What the copper chaperone asks of a nanobody: a guided walk through single substitutions

The target is cytochrome c oxidase copper chaperone, from leotiomyceta: MRSTAPAAPAPIQAVASPNADTTSKPKPCCVCKDEKSVRDECMLMSKAANPEEDCQTTIQQYRACMETFGFKV
The binder is a nanobody, and its starting sequence is: QVQLVESGGGLVQAGGSLRLSCAASGYTDGIALMGWFRQAPGKEREGVAAMYTDDGKALYADSVKGRFTISRDKGKNTVYLQMDSLKPEDTATYYCAAYEEDYGNLGEPHWGQGTQVTVSS

Computed backbone of the complex, before any changes:
Amino acid sequence: MRSTAPAAPAPIQAVASPNADTTSKPKPCCVCKDEKSVRDECMLMSKAANPEEDCQTTIQQYRACMETFGFKV
Amino acid sequence: QVQLVESGGGLVQAGGSLRLSCAASGYTDGIALMGWFRQAPGKEREGVAAMYTDDGKALYADSVKGRFTISRDKGKNTVYLQMDSLKPEDTATYYCAAYEEDYGNLGEPHWGQGTQVTVSS
Repeated sequence: MRSTAPAAPAPIQAVASPNADTTSKPKPCCVCKDEKSVRDECMLMSKAANPEEDCQTTIQQYRACMETFGFKV
Repeated sequence: QVQLVESGGGLVQAGGSLRLSCAASGYTDGIALMGWFRQAPGKEREGVAAMYTDDGKALYADSVKGRFTISRDKGKNTVYLQMDSLKPEDTATYYCAAYEEDYGNLGEPHWGQGTQVTVSS
């Protein structure tokens, strides 16, 4: 009969991290640019009668990204 | 106040090319996005192409991808629309638009006067 053994040991804690970034949060102009461009493309180019409804996913993605930086849009 | 002046429209045969220009003047330092819309008779105004002033990223409507190219001067006061492989359905008045930065909302743009593009078959 075979017995099974428990799995491997915990991961080794490795190198010290690079120095942490302690800068203040960025300005609203300068974060979430990819998400903003996706929202803007949808809103500008939509052929739907209500672009805001057509673009809700992209609007919410941009809003969610901005909220991680403390900005309400 | 921002003023936008379009030029370069005209009459061209299908398959031909035109290049539109839009020069911005006045208080332009707040403009974040410049682009082109068009409106054919009896239709809604629709977006064609746009470009961000900070990094030059371009946006296009699907109907013009591969045929139209938006570009700009390094001075950022002028954008261009190169229109190749023109089709009769591209016939419209083309308007330049400029958007000010507003924390994730585009708001209402500044509009140019429009330039006519007519593509004959």
Every structure and every outcome below is computed by a structure prediction model; no assay has measured any of this binding. Residues are numbered sequentially along each chain shown.

Round 1. Start in CDR3 of the binder, where L106 packs on D40 and L44 of the target. What would the substitution L106D do, trading a greasy side chain for a negatively charged one?
Result: L106D is expected to be a much weaker binder, so the starting design remains the best design so far. The model no longer settles on a confident pose, leaving no new contacts to read. A likely reason is that an acid is poorly suited both to greasy L44 and to D40, which is itself negative.

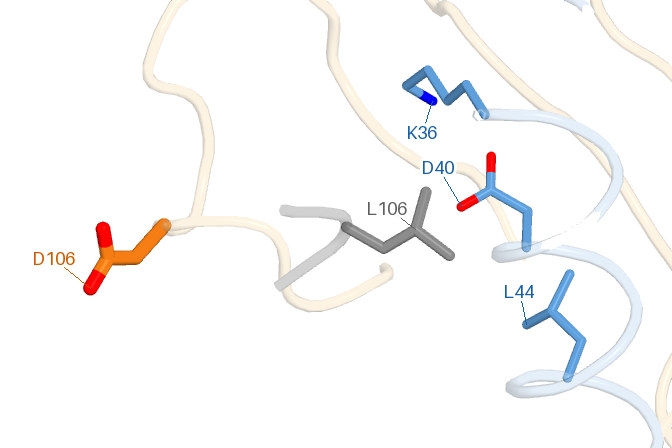
Close-up of L106D on the binder, with the old side chain in gray, the new one in orange and target residues K36, D40 and L44 in blue. Here and below, any dashes link polar atoms that lie close in one sampled model; the discussion ignores those that don't recur across predictions.

Round 2. In CDR2, the binder's A50 makes only slight contact with target residues L44 and M45. Does a larger greasy side chain, A50L, make more of this spot?
Result: Predicted affinity hardly moves, and A50L is not carried forward. The new leucine does pack on the target's L44. Perhaps that extra greasy contact is offset elsewhere, but the listed contacts do not show how.

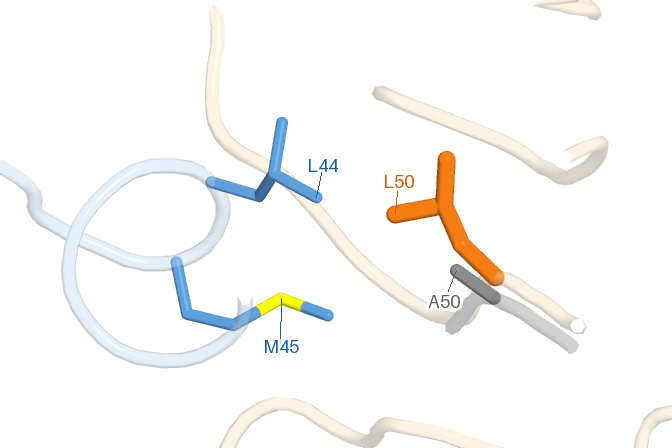
Close-up of A50L on the binder beside target residues L44 and M45.

Round 3. Also in CDR2, L59 of the binder packs on two acidic target residues, D40 and E41. The substitution L59I keeps the side chain greasy and the same size, but branches it differently. Is shape alone enough to matter?
Result: L59I is expected to reduce affinity, and the starting design stays in place. The isoleucine still packs on E41 but loses D40, while the binder's E46 newly packs on the target's K47. The changed branching probably fits this site less well.

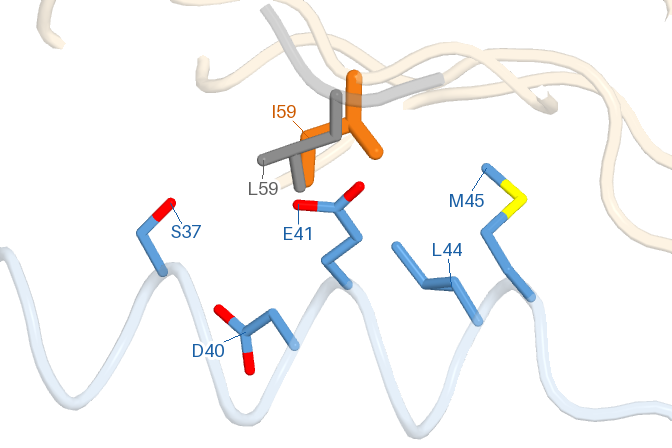
Close-up of L59I on the binder, with target residues S37, D40, E41, L44 and M45.

Round 4. The binder's Y103, in CDR3, packs on P28 in a loop of the target. What follows from Y103W, which puts a larger aromatic ring in the same place?
Result: No real change in binding is expected, so the tyrosine is kept. The tryptophan packs on P28, C29 and K36 of the target, a wider reach than before. More contact does not translate into a better prediction here, and the contacts do not say why.

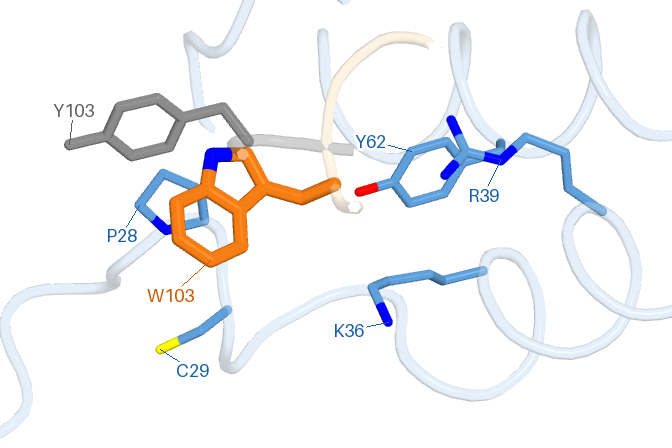
Close-up of Y103W on the binder, with target residues P28, C29, K36, R39 and Y62.

Round 5. Return to L106 in CDR3, packed on the target's D40 and L44. Asparagine is polar but carries no charge. How does L106N compare with the leucine?
Result: The model expects a much weaker binder, again without a confident pose, and L106 stays. Since a neutral polar side chain does as badly as the acid did, the loss of greasy character is a likelier common cause than charge alone.

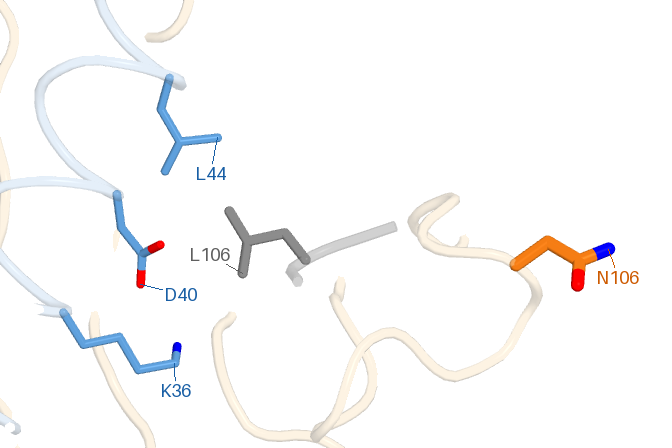
Close-up of L106N on the binder, with target residues K36, D40 and L44.

Round 6. At position 59 in CDR2, the leucine packs on D40 and E41 of the target. L59Y brings in an aromatic ring with a hydroxyl group. Could it add polar contacts without giving up the packing?
Result: L59Y is expected to be a weaker binder, and it is set aside. The tyrosine side chain hydrogen-bonds to S37 of the target, including its backbone, and packs on S37 and E41, but no longer on D40. Elsewhere the binder's L33 now packs on L44, while F37 loses L44, Y52 loses its packing on S37 and D54 loses its salt bridge with K33. The bulkier ring may be disturbing its neighbors.

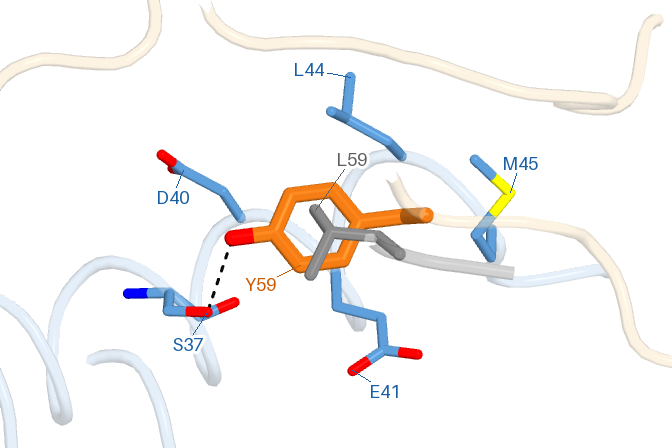
Close-up of L59Y on the binder, with target residues S37, D40, E41, L44 and M45.

Round 7. The same leucine, L59, touches two acidic target residues, D40 and E41. What if it becomes a neutral polar side chain, as in L59Q?
Result: Predicted affinity falls sharply, and the starting design is still the best design so far. No confident pose emerges. Glutamine is similar in length to leucine but polar, so the likely problem is the loss of a greasy surface.

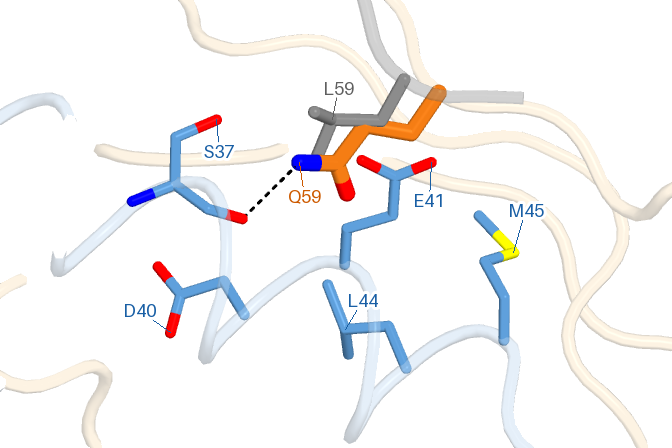
Close-up of L59Q on the binder, with target residues S37, D40, E41, L44 and M45.

Round 8. With D40 and E41 of the target next to L59, a positive charge looks like a natural partner. Does L59R exploit that?
Result: L59R is expected to bind far more weakly, and it is not kept. The model gives no confident pose, so no salt bridge can be claimed. Opposite charge nearby is evidently not enough in the prediction, perhaps because arginine is long and strongly polar where leucine was compact and greasy.

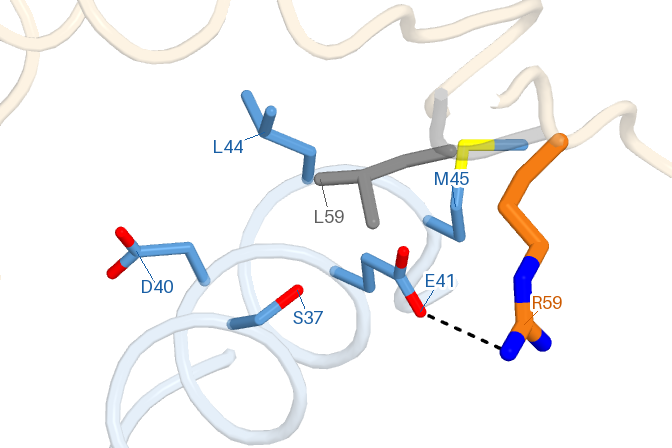
Close-up of L59R on the binder, with target residues S37, D40, E41, L44 and M45.

Round 9. In CDR3, the binder's Y99 packs on L44 of the target. Y99F removes only the hydroxyl group and leaves the ring. Is that hydroxyl useful?
Result: Y99F is expected to enhance affinity, and it becomes the best design so far, carried into the rounds that follow. F99 still packs on L44. Around it, the binder's L59 gains packing on S37, the backbone of Y60 hydrogen-bonds to E41, and E101 forms a salt bridge with K36. A plain ring probably suits greasy L44 better than one carrying a polar group.

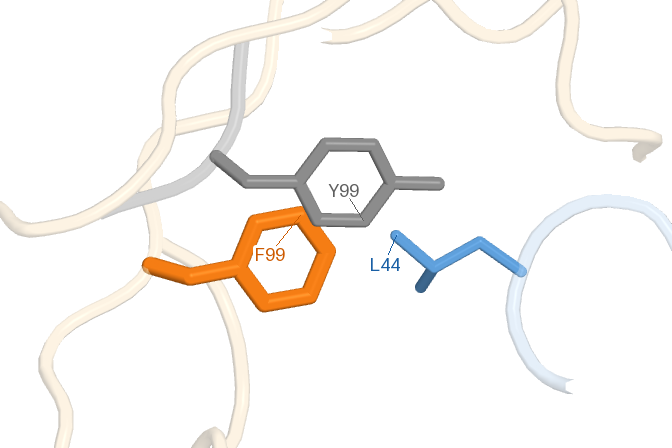
Close-up of Y99F on the binder, with target residue L44.

Round 10. Y52, in CDR2, packs on S37 and D40 of the target and hydrogen-bonds to D40. On top of Y99F, what does the larger ring of Y52W do?
Result: A much weaker binder is expected, so Y52 stays. The tryptophan packs on D40 alone, without the hydrogen bond. L33, E44 and E46 of the binder gain packing on the target's L44, A49 and K47 respectively, but F37 loses L44, and D54 and D55 both lose their salt bridges with K33. The larger ring may displace the surrounding contacts.

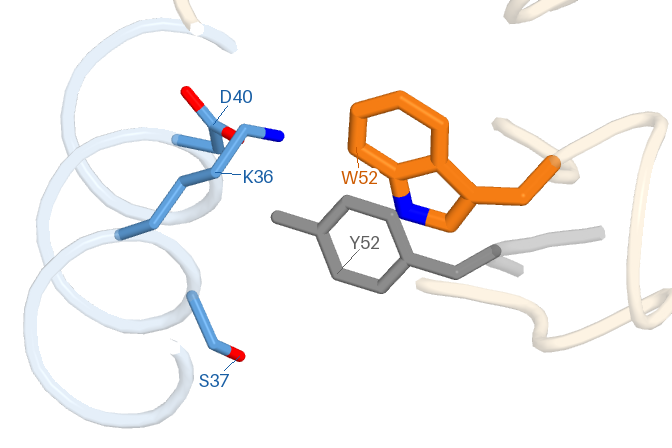
Close-up of Y52W on the binder, with target residues K36, S37 and D40.

Round 11. Consider the same tyrosine, with its packing on S37 and D40 and its hydrogen bond to D40. Y52H offers a smaller aromatic ring that is still polar. Can it stand in?
Result: Y52H is expected to reduce affinity greatly, and Y99F alone remains the best design so far. With no confident pose, the contacts cannot show what fails. Histidine's smaller ring may simply fill the site less well.

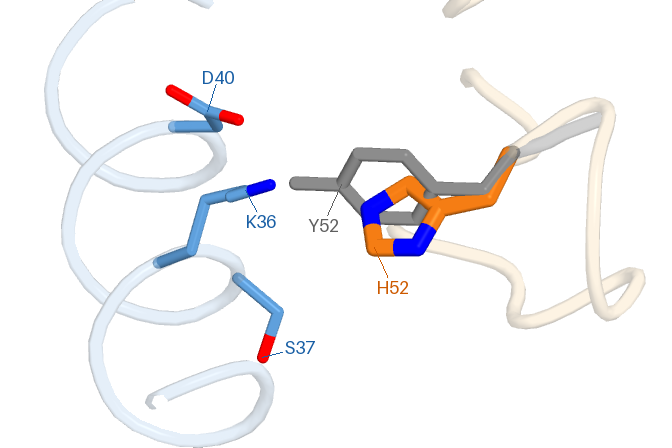
Close-up of Y52H on the binder, with target residues K36, S37 and D40.

Round 12. The target's D40 is negative, and Y52 already hydrogen-bonds to it. Would the positive charge of Y52R strengthen that link?
Result: The substituted design is predicted to be a far weaker binder and is dropped, even though R52 forms a salt bridge with D40, hydrogen-bonds to S37 and packs on K36 and D40. The whole pose shifts. L33 now packs on D40 and A50 on L44; D54 exchanges its salt bridge with K33 for one with K36, while D55 loses K33 and E46 loses K47. The new charge pair probably does not make up for the lost aromatic ring and the altered arrangement.

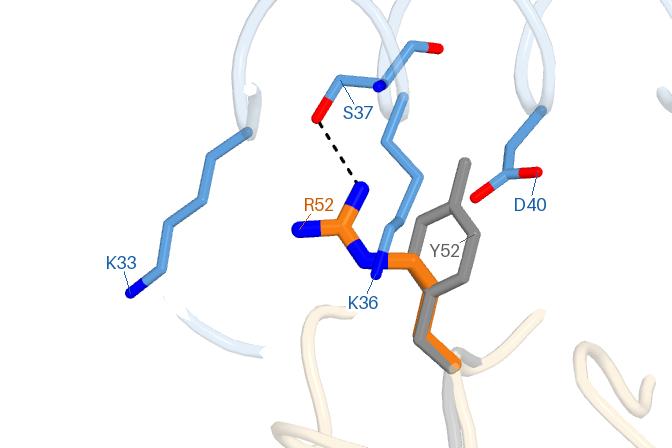
Close-up of Y52R on the binder, with target residues K33, K36, S37 and D40.

Round 13. L33, in CDR1 of the binder, only grazes the target's L44. Does L33Y, with its larger aromatic side chain, turn a marginal contact into a useful one?
Result: L33Y is expected to be a much weaker binder, and L33 is retained. The model finds no confident pose. The old contact was so slight that it cannot explain the size of the drop; the added bulk may be poorly tolerated.

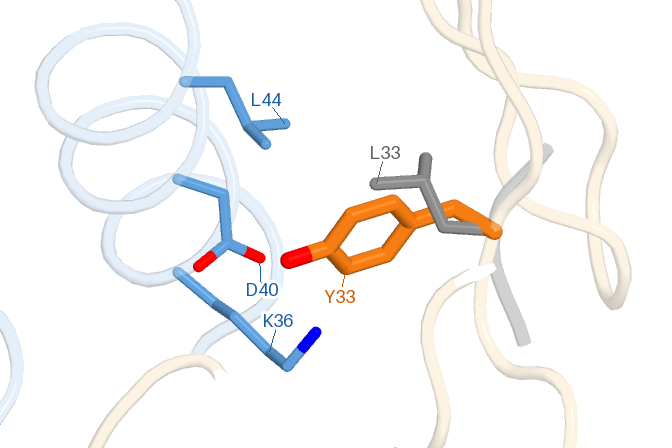
Close-up of L33Y on the binder, with target residues K36, D40 and L44.

Round 14. The backbone of G104, in CDR3, hydrogen-bonds to R39 of the target. G104A adds a single methyl group. Does so small an addition matter?
Result: It is expected to reduce affinity, so the glycine stays. The backbone hydrogen bond to R39 survives, but the pose shifts. The binder's Y103 side chain now hydrogen-bonds to the backbone of C29 and packs on C29 and K36, while L59 loses S37, A61 loses M45 and N105 loses its hydrogen bond to R39. Alanine's extra bulk, or its less flexible backbone, may be behind the shift.

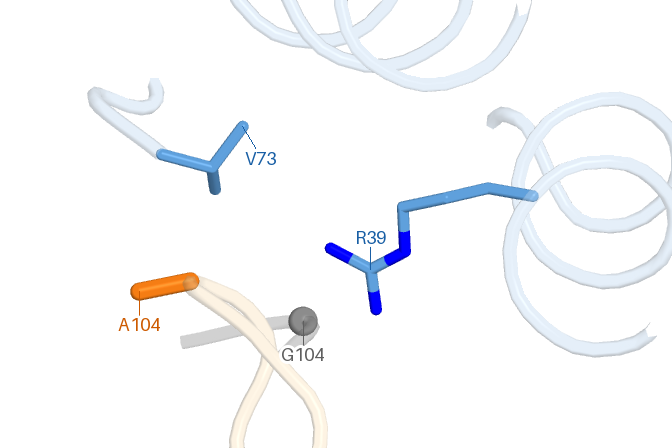
Close-up of G104A on the binder, with target residues R39 and V73.

Round 15. Back in CDR1, L33 lies lightly against L44, with acidic D40 also in the neighborhood. What does a long, positively charged side chain do here, in L33R?
Result: Affinity is predicted to drop heavily, and L33R goes no further. Once more there is no confident pose. Arginine, like tyrosine before it, is larger and more polar than leucine, and either property could be the cause.

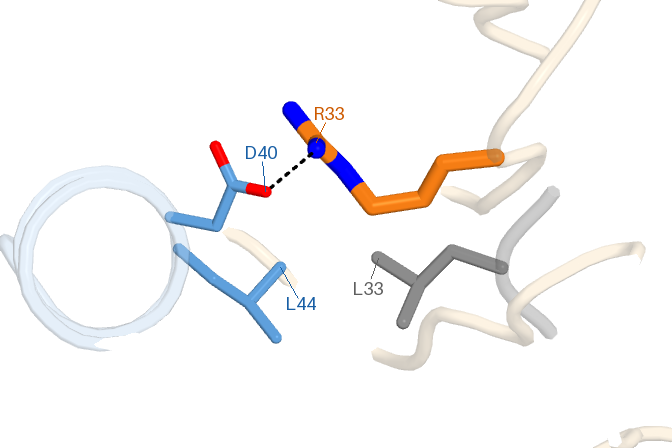
Close-up of L33R on the binder, with target residues D40 and L44.

Round 16. Y103 in CDR3 packs on the target's P28. Y103N replaces the ring with a small polar side chain. Is the aromatic contact worth keeping?
Result: Y103N is expected to be a stronger binder, and Y99F + Y103N becomes the best design so far. The packing on P28 gives way to a hydrogen bond from the N103 side chain to the backbone of K72, and the binder's L106 now packs on L44 as well. A small polar group may suit this exposed loop region better than a large ring.

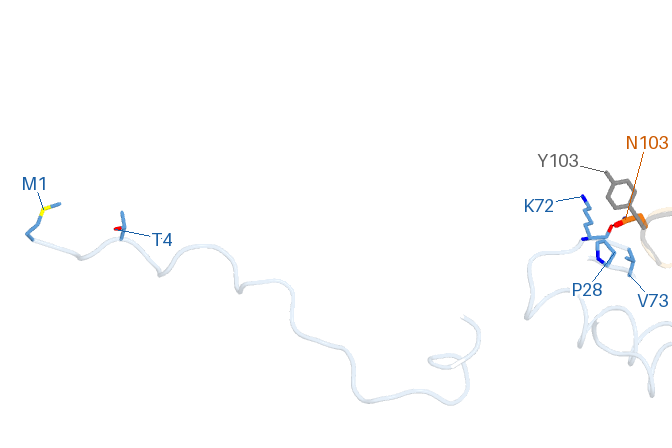
Close-up of Y103N on the binder, with target residues M1, T4, P28, K72 and V73.

Round 17. With both substitutions in place, Y52 still packs on S37 and D40 and hydrogen-bonds to D40. Y52Q can also hydrogen-bond, but has no ring. Is the polar part enough?
Result: Y52Q is expected to bind much more weakly, so the tyrosine is kept. Q52 hydrogen-bonds to both S37 and D40 and packs on K36, yet the pose shifts. L33 gains D40 and A50 gains L44; D54 switches from K33 to K36, D55 loses K33 and K57 loses S37. Hydrogen bonds alone probably cannot replace the aromatic surface.

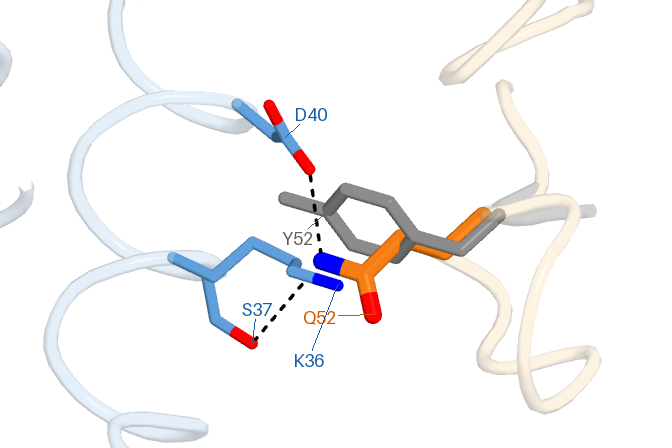
Close-up of Y52Q on the binder, with target residues K36, S37 and D40.

Round 18. In the current design, L59 packs on S37, D40 and E41 of the target. L59A keeps the position greasy but cuts the side chain short. How much of the leucine is needed?
Result: L59A is expected to be a weaker binder and is not adopted. A59 touches only E41, and the pose shifts. L33 gains L44, but the backbone hydrogen bond between the binder's G47 and L44 is lost, as are Y60's backbone hydrogen bond to E41 and A61's packing on M45. The smaller side chain probably leaves too little greasy surface.

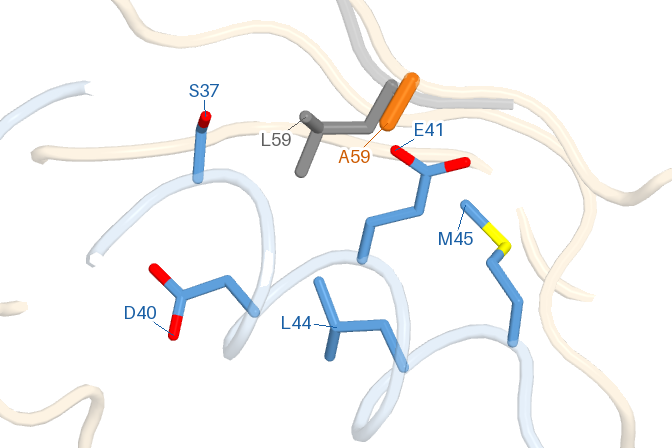
Close-up of L59A on the binder, with target residues S37, D40, E41, L44 and M45.

The overall best is the starting design with Y99F + Y103N. It is expected to be a much stronger binder than the start, and its predicted interface is confident.
The final binder sequence is: QVQLVESGGGLVQAGGSLRLSCAASGYTDGIALMGWFRQAPGKEREGVAAMYTDDGKALYADSVKGRFTISRDKGKNTVYLQMDSLKPEDTATYYCAAFEEDNGNLGEPHWGQGTQVTVSS

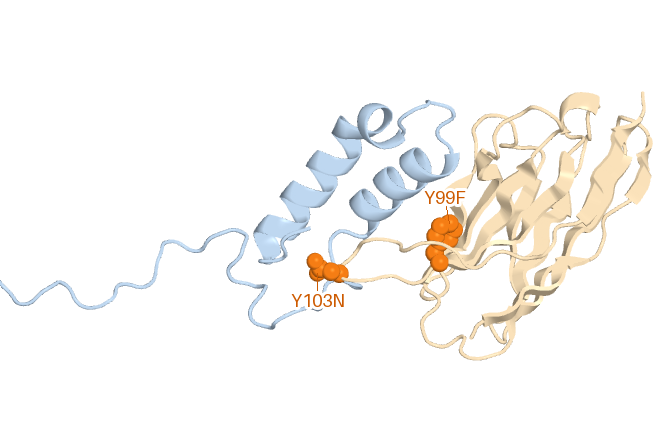
The whole final complex, with the target in pale blue, the binder in pale orange and the side chains that differ from the start shown as orange spheres.

What this target wants from a binder, as far as the predictions go, is a greasy center with well-placed polar contacts around it. At the center is the target's L44, met by F37, F99 and L106 of the binder. Position 99 favors a plain aromatic ring over one with a hydroxyl. Position 106 favors leucine: both polar replacements tried there are predicted to be much worse.

Position 59 favors leucine in particular. Isoleucine, alanine and tyrosine are each expected to weaken binding, and glutamine and arginine to weaken it much more. Position 52 favors tyrosine, which combines a ring with a hydrogen bond to D40; tryptophan, histidine, arginine and glutamine all fall far short, even where new polar contacts form.

At position 103, small, polar asparagine is favored over tyrosine, while tryptophan changes little. Position 104 favors glycine. Position 33 favors leucine over the bulkier tyrosine and arginine, though its slight contact does not explain why. Position 50 seems indifferent to a larger greasy side chain.

The target's lysines meet acids on the binder: D54 and D55 pair with K33, E101 with K36 and E46 with K47. Keeping these acids looks sensible, but none was substituted, so their importance is inferred from contacts alone.

The predictions advise against putting polar or charged side chains at 59 or 106, and against trusting a new salt bridge or hydrogen bond to rescue a substitution that disturbs the rest of the interface.